Engineer: A cysteine on a loop marks this site on a condensation domain-containing protein from Streptomyces. The target sequence is: MVSETPPDDYRLLVPRDWFRIDLCQDRWRPQLKLYADRRAAAHRMPSATRAELWKALRNVTEAGVAKGALEIYLRADTAESAVTPVSLLVSLMATGELPDGGADSLAELLAGRHPAATVTRPEHPAGPAVLVTTAESLDLYVEIPGRRGFLHLSFRIPVSGSTGPMGELCRAIGDSLRWSRT

The starting nanobody is: DVQLVESGGGLVHPGGSLRLSCAASGRRFSIFAMGWFRQAPGKDREFVAAIHRLIGRTYYADSVQGRFTISRDNDKNSVYLQMNSLKPEDTAVYYCAALVLPLYPRIEENYNYWGRGTQVTVSS

Structure prediction before any mutation:
Amino acid sequence: MVSETPPDDYRLLVPRDWFRIDLCQDRWRPQLKLYADRRAAAHRMPSATRAELWKALRNVTEAGVAKGALEIYLRADTAESAVTPVSLLVSLMATGELPDGGADSLAELLAGRHPAATVTRPEHPAGPAVLVTTAESLDLYVEIPGRRGFLHLSFRIPVSGSTGPMGELCRAIGDSLRWSRT
Amino acid sequence: DVQLVESGGGLVHPGGSLRLSCAASGRRFSIFAMGWFRQAPGKDREFVAAIHRLIGRTYYADSVQGRFTISRDNDKNSVYLQMNSLKPEDTAVYYCAALVLPLYPRIEENYNYWGRGTQVTVSS
């Protein structure tokens, strides 16, 4: 039997050119609007495209917040082809109905739910992990020490996809995850 | 089933401090977050503060930000609300609540279990 004190928080190394929004604070909507306006200006978006960007970002973020998302990072890039940016959404995931609540059971469940995705069990310094890969997404789940639950890092990588240099960067960000205690 | 017991309420002068405690009993791993809500006479119950059990991330209503601090002690299955710089407007019955699903902790309707409440009165 292993009884371990849960961590107080986690740390990620995310490049400085990603815009961070703390979703635990009420003021996340103005921050998201600031990012959207900056991106629209940087890409010289027509008004219809600006509206599409704002709607997409708001909808994704609201859905994440409703499901307990903690923070979102949005890459500040000037790539010309994607309306929505490369993004990372960090959420807590409870194991609920999983028999043992661990990564092996989660991997099996996710493989069943997503037969077209690649589901793997990578080694991770922060603990047992599951990685779900599609052409344009990476989803890393890492067990939280001392509790049944996972930290979920959801990367969306439109256009360039999960197998190129941006996918390598996203994997490196995920590999940087460490737990912290005060 | 989860049972919640609040304590630490009372009467205090403006500018004073109180520390509320809430002990949870029952199935420990079924709790995702714990929070505090309050209800003043004649008003709707409102969100005060919440903390995730798994990761110590915290949420505060704007009206208490900087004055109240929520904390947890997972070994005792308890949460605490340190209330500083109390104002007459903070007078209310304070309720502890438990959220068992990974849902947004500011929304009252997401909480499954509720304590009976403890009175906090701030007056001269």

How do they meet?

Analyst: Every structure and binding effect here is predicted, and none is measured. The binder's CDR2 lies across target strands carrying Asp8, Asp9, Tyr10 and Leu92. CDR3 reaches the target's helix at Val65 and Ala66 and the loop bearing that cysteine, Cys24.

Engineer: Binder Arg57 forms salt bridges with target Asp9 and Glu71 and hydrogen-bonds to Tyr10, while binder Pro102 only grazes the surface. What about Arg57 to His with Pro102 to Arg?

Analyst: The pair is predicted to be very harmful, with no reliable placement on the target. Shorter, mostly uncharged histidine probably cannot keep those bridges, though either mutation could be responsible.

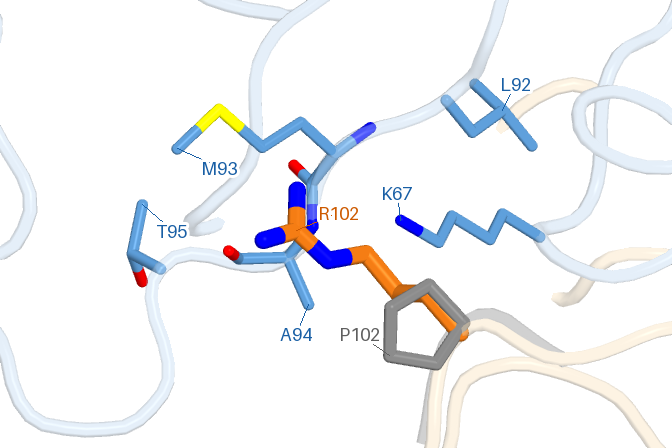
Pro102 to Arg is overlaid on the earlier pose, old side chain gray and new orange, with target Lys67, Met93 and Ala94 in blue. Dashes in these pictures mark polar contacts in a single prediction; a bond that most other predictions lack is treated as absent in the text.

Engineer: Binder Tyr59 rests against target Cys24. How does Tyr59 to Leu fare?

Analyst: It is far less likely to bind than the start, by the model, and its position is uncertain. The cysteine may need a broad, flat ring against it.

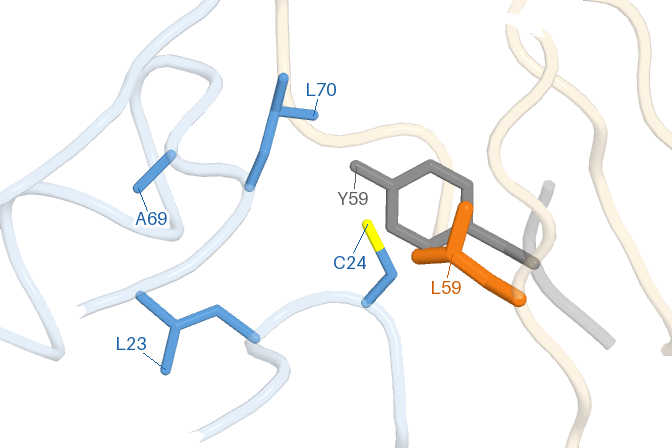
Tyr59 to Leu is shown beside target Cys24 and Leu70.

Engineer: Binder Leu54 touches target Ile144 and Arg147. Suppose Leu54 to Val accompanies Arg57 to Lys, at the salt bridges?

Analyst: That is predicted to be strongly deleterious, and no clear complex emerges. Valine has less reach and lysine lacks arginine's forked hydrogen-bonding head, so either may fit poorly.

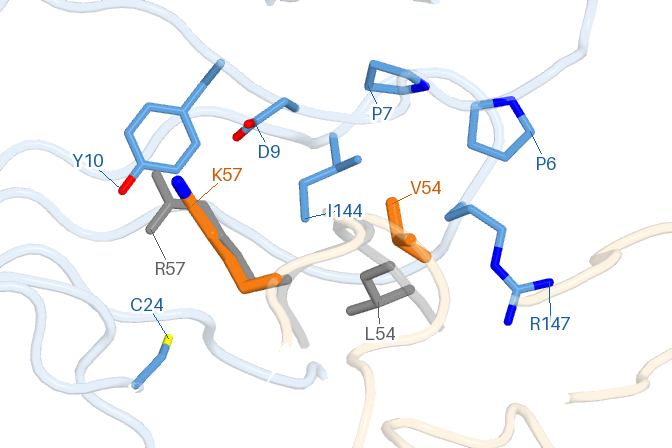
Arg57 to Lys and Leu54 to Val appear with target Asp9, Tyr10, Ile144 and Arg147.

Engineer: And Tyr59 to Met, at the contact with target Cys24?

Analyst: By the model, binding is much less likely, and the placement is unsettled. Flexible methionine fails as leucine does, suggesting that hydrophobicity alone cannot replace tyrosine.

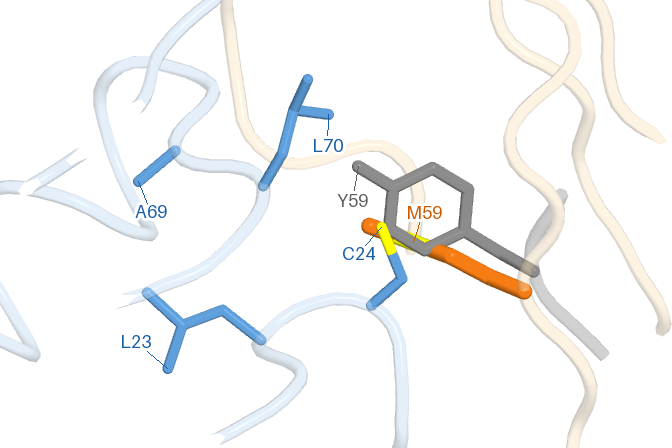
Tyr59 to Met is shown near target Leu23 and Cys24.

Engineer: Binder Gly56 shares a backbone hydrogen bond with target Asp8. Binder Tyr104 shares one with target Ala66 and leans on Val65. What about Gly56 to Ala with Tyr104 to Leu?

Analyst: Together they are predicted to be very harmful. There is no trustworthy structure to show which one disturbs its backbone bond, if either does.

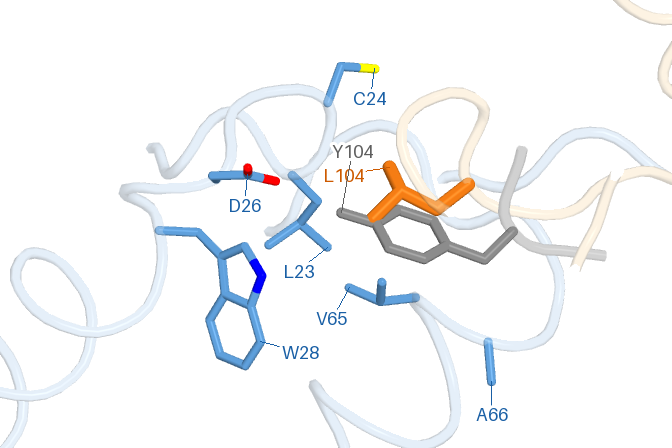
Tyr104 to Leu appears beside target Trp28, Val65 and Ala66.

Engineer: At those same contacts, what of Gly56 to Glu with Tyr104 to Phe?

Analyst: This variant is far less likely to bind, by the model, and lacks a convincing fit. Glutamate might repel target Asp8, or the lost hydroxyl might matter.

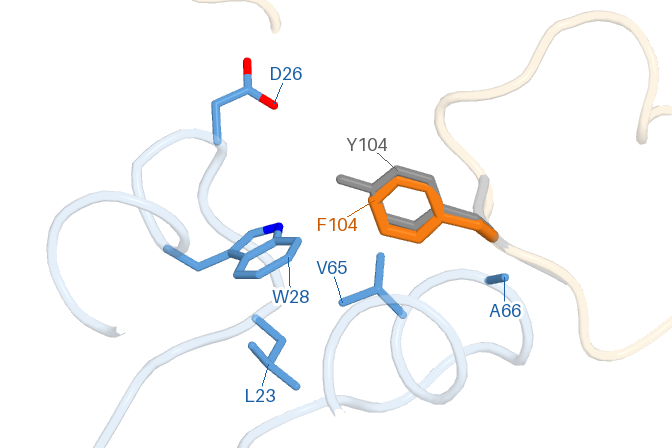
Tyr104 to Phe is overlaid on the earlier pose near target Val65 and Ala66.

Engineer: Binder Arg53 sits near the like charge of target Arg147. Binder Arg106 pairs with target Asp26 and hydrogen-bonds to the Cys24 backbone. How about Arg53 to Trp with Arg106 to Phe?

Analyst: The predicted effect is strongly deleterious, with the arrangement unresolved. Losing the polar bonds of Arg106 may outweigh any relief from repulsion.

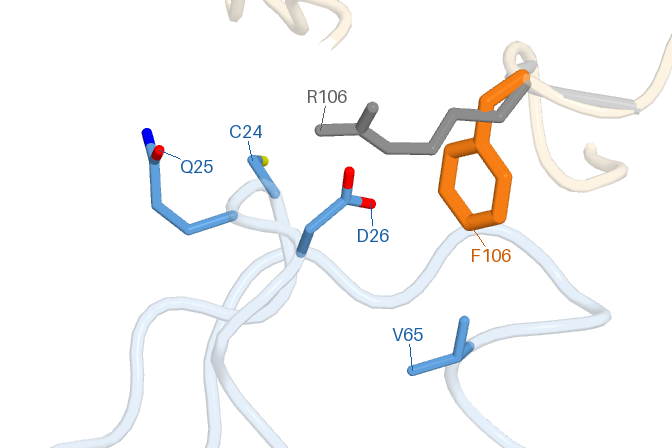
Arg106 to Phe is overlaid on the earlier pose near target Cys24 and Asp26.

Engineer: Binder Phe29, in CDR1, has no consistent contact with the target. What does Phe29 to Asp do?

Analyst: It is predicted to be highly beneficial and becomes the current lead. Asp29 finds no lasting partner either. Elsewhere, binder Leu54 gains contact with target Leu92, and binder Arg72 loses its salt bridge to target Asp8. Distant attraction to target Arg148 is conceivable, but the contacts do not explain the gain.

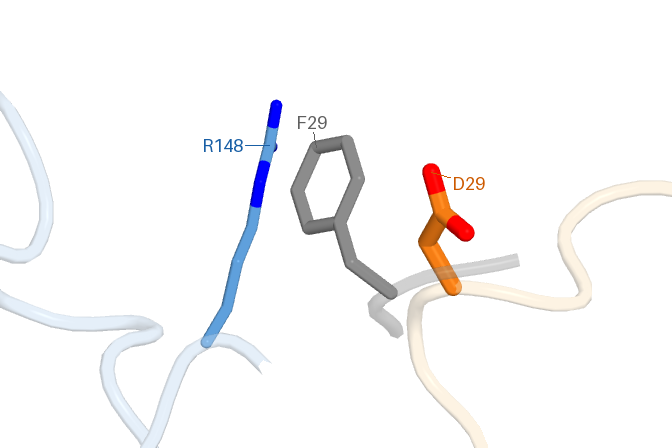
Phe29 to Asp is shown with target Arg148.

Engineer: Binder Leu103 skims target Ala66 through Gly68, next to where Tyr104 holds the helix. What about Leu103 to Val with Tyr104 to Trp?

Analyst: The model makes that less likely to bind than the current lead. Val103 remains peripheral, and Trp104 touches target Val65 but loses the backbone bond to Ala66. That loss may be the cost, although contacts also shift in CDR2 and the framework.

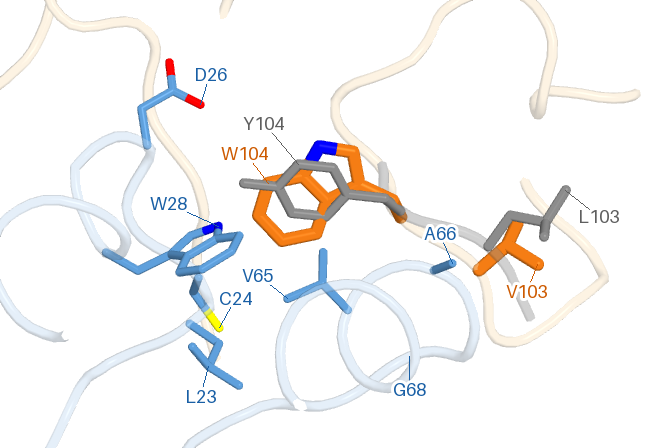
Tyr104 to Trp and Leu103 to Val appear with target Val65, Ala66 and Gly68.

Engineer: And Tyr104 to Trp alone, against that helix?

Analyst: It is predicted to be harmful. Contact with target Val65 again survives while the Ala66 bond disappears, suggesting that the larger ring displaces the binder's backbone.

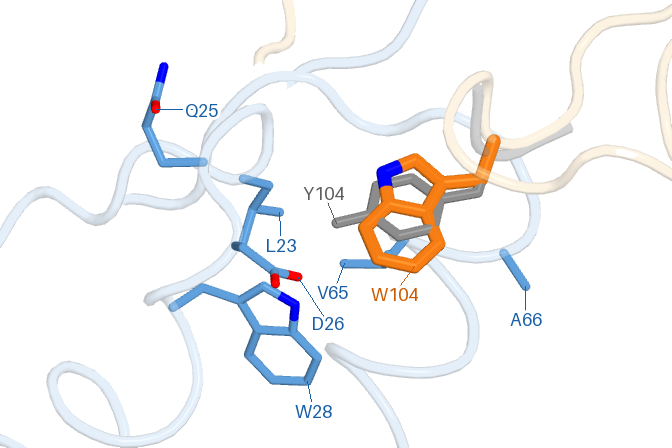
Tyr104 to Trp is shown near target Trp28, Val65 and Ala66.

Engineer: What about Tyr104 to Phe alone, removing just the hydroxyl there?

Analyst: Binding becomes much less likely, by the model. Phe104 keeps target Val65 but loses the Ala66 bond, and other contacts rearrange. Bulk cannot explain this, so a polar tip may help position the loop.

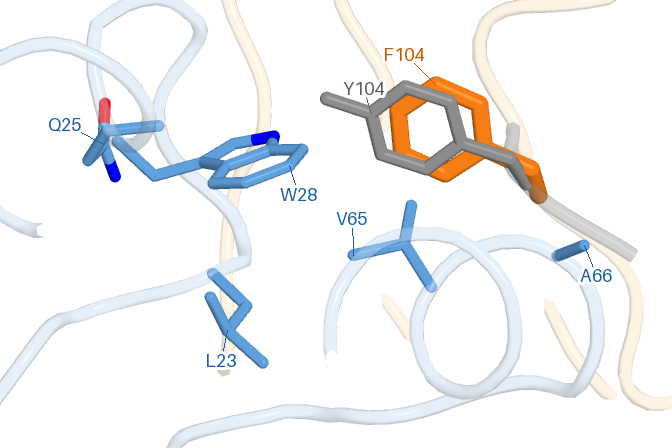
Tyr104 to Phe appears with target Leu23, Val65 and Ala66.

Engineer: Binder Gly56 bonds to the target's Asp8 backbone, and binder Pro102 brushes target Ala66 through Gly68. What follows from Gly56 to Ala with Pro102 to Glu?

Analyst: The pair is predicted to be helpful, and both join Asp29 in the current lead. Ala56 keeps the bond and adds packing against target Asp8. Glu102 lies against target Met93 and Ala94, hydrogen-bonding to the latter's backbone, and binder Leu54 reaches target Gly149. Both mutations plausibly fill unused space, but their contributions cannot be separated.

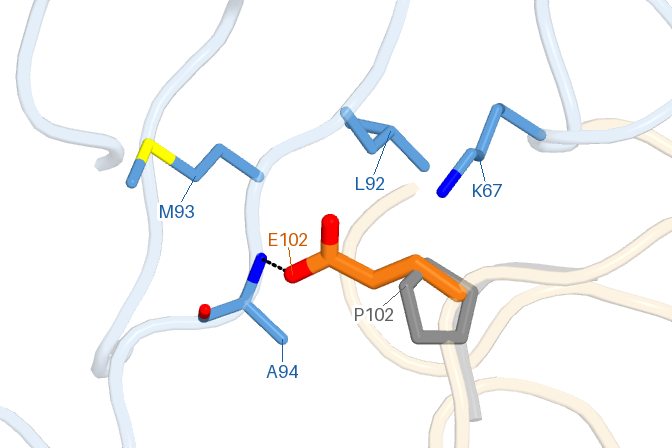
Pro102 to Glu is shown beside target Met93 and Ala94.

Engineer: Binder Phe32 sits against target Leu92. How does Phe32 to Tyr compare?

Analyst: The prediction is deleterious. Tyr32 retains that contact, so the cause is unclear, though a hydroxyl may be unwelcome beside leucine.

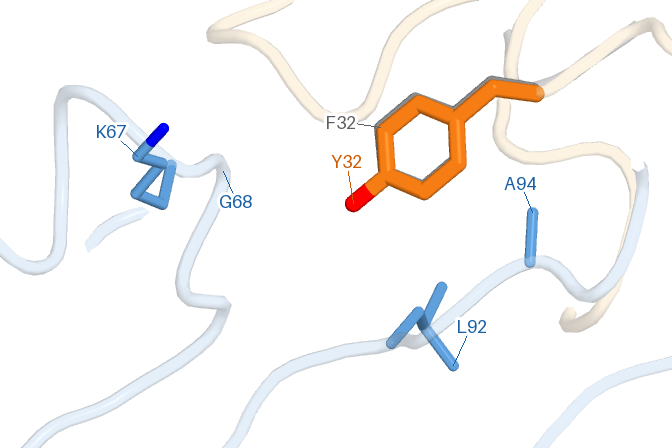
Phe32 to Tyr appears near target Leu92 and Ala94.

Engineer: Binder Leu54 now nestles among target Leu92, Ile144, Arg147 and Gly149, with a backbone hydrogen bond to Arg147. What about Leu54 to Ile?

Analyst: That variant is far less likely to bind, by the model. Ile54 touches only target Ile144 and Arg148, and the hydrogen bond goes. Branching close to the backbone probably fits badly here, as it may with the earlier valine.

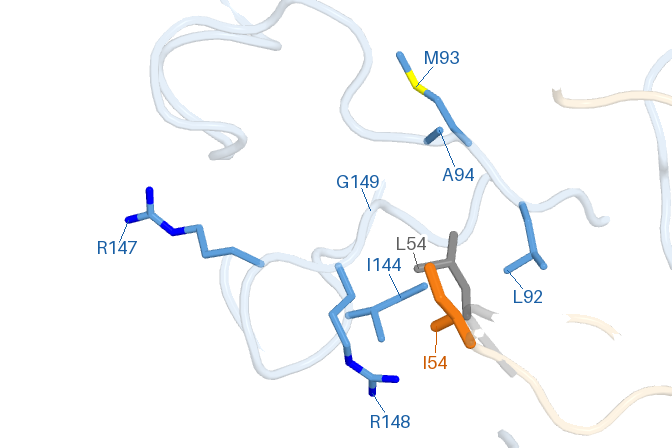
Leu54 to Ile is shown among target Leu92, Ile144, Arg147 and Arg148.

Engineer: Binder Arg106 bonds to the target's Cys24 backbone and lies against Asp26. What of Arg106 to Trp?

Analyst: It is predicted to be very harmful, leaving no dependable bound structure. This acidic loop seems to prefer a flexible, positive hydrogen-bond donor to an aromatic ring.

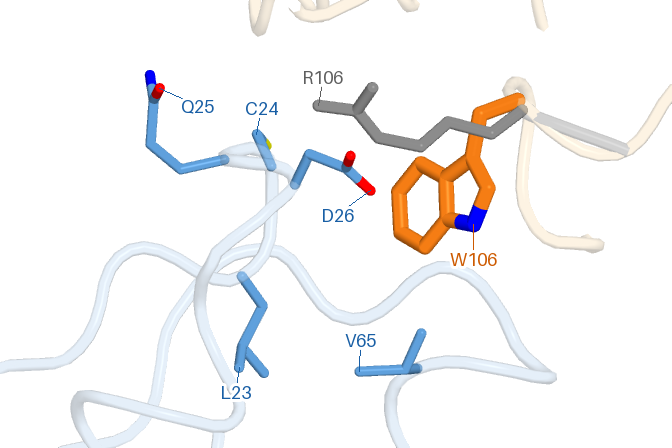
Arg106 to Trp is overlaid on the earlier pose near target Cys24, Gln25 and Asp26.

Engineer: Binder Tyr104 contacts target Val65 and Ala66, with its backbone bond to the latter. And Tyr104 to Asp?

Analyst: By the model it is more likely to bind, and it enters the current lead. Asp104 preserves both contacts and the bond. Binder Ile55 gains target Asp8 and Ile144, while binder Arg106 moves its hydrogen bond from target Cys24 to Leu23 and stops packing against Asp26. Polarity and backbone placement apparently matter more here than a ring.

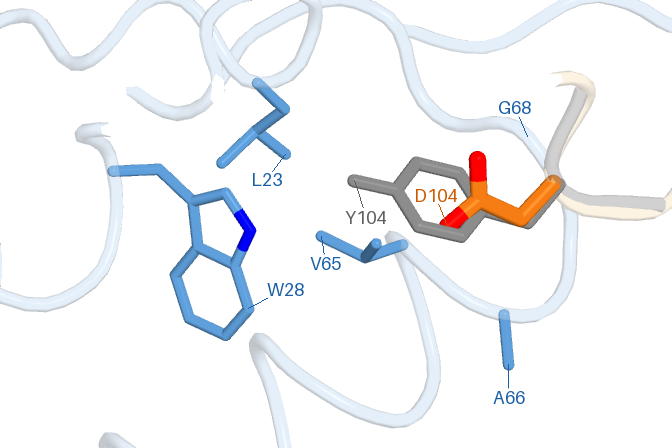
Tyr104 to Asp appears beside target Val65 and Ala66.

Engineer: Binder Leu103 only glances off target Ala66, Lys67 and Gly68. What does Leu103 to Arg do?

Analyst: It is predicted to be neutral, so the current lead keeps leucine. Arginine makes the same faint contacts, suggesting that this side chain contributes little.

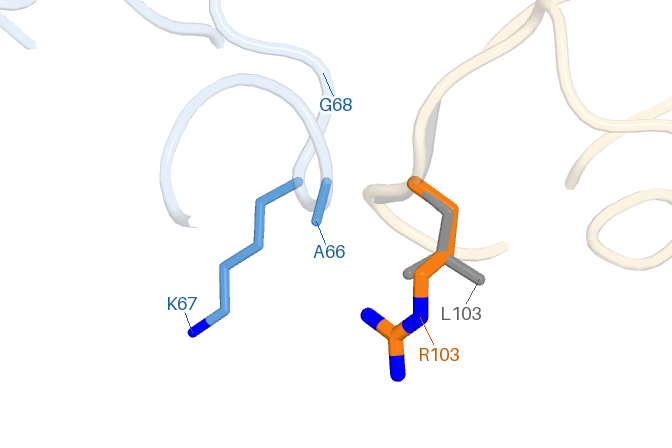
Leu103 to Arg is shown near target Ala66, Lys67 and Gly68.

Engineer: Which design is best overall?

Analyst: The one combining Phe29 to Asp, Gly56 to Ala, Pro102 to Glu and Tyr104 to Asp. By the model, it is far more likely to bind than the start, and its interface is confidently placed. Its sequence is: DVQLVESGGGLVHPGGSLRLSCAASGRRDSIFAMGWFRQAPGKDREFVAAIHRLIARTYYADSVQGRFTISRDNDKNSVYLQMNSLKPEDTAVYYCAALVLELDPRIEENYNYWGRGTQVTVSS

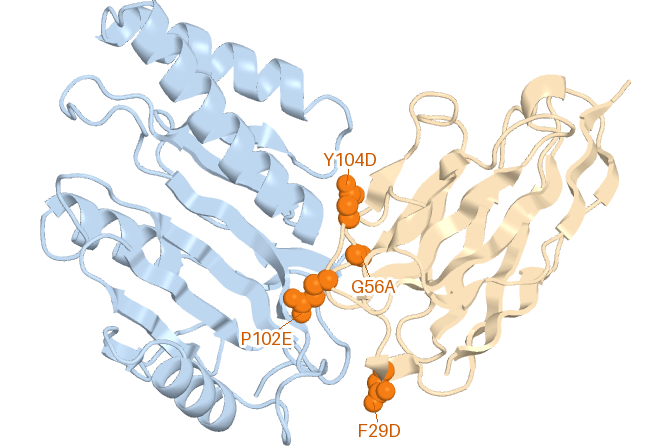
The whole complex shows the target pale blue, the binder pale orange and the side chains changed from the start as orange spheres.

Engineer: What does this target want from a binder?

Analyst: In CDR2, the predictions favor Leu54 between target Leu92 and Ile144, a small residue at 56 bonded to target Asp8, and Tyr59 against target Cys24. Binder Arg57 appears suited to target Asp9 and Tyr10, though that evidence comes from paired mutations.

In CDR3, they favor a polar residue at 104, preferably aspartate, that keeps the backbone bond to target Ala66, and Arg106 beside target Asp26. Glu102 reaching the target's Ala94 backbone is favored together with binder Ala56. In CDR1, they prefer aspartate at 29 and phenylalanine at 32.

They disfavor isoleucine at binder position 54, leucine or methionine at 59, phenylalanine or tryptophan at 104, and aromatics at 106. At these contacts, even a close chemical relative can be a poor substitute.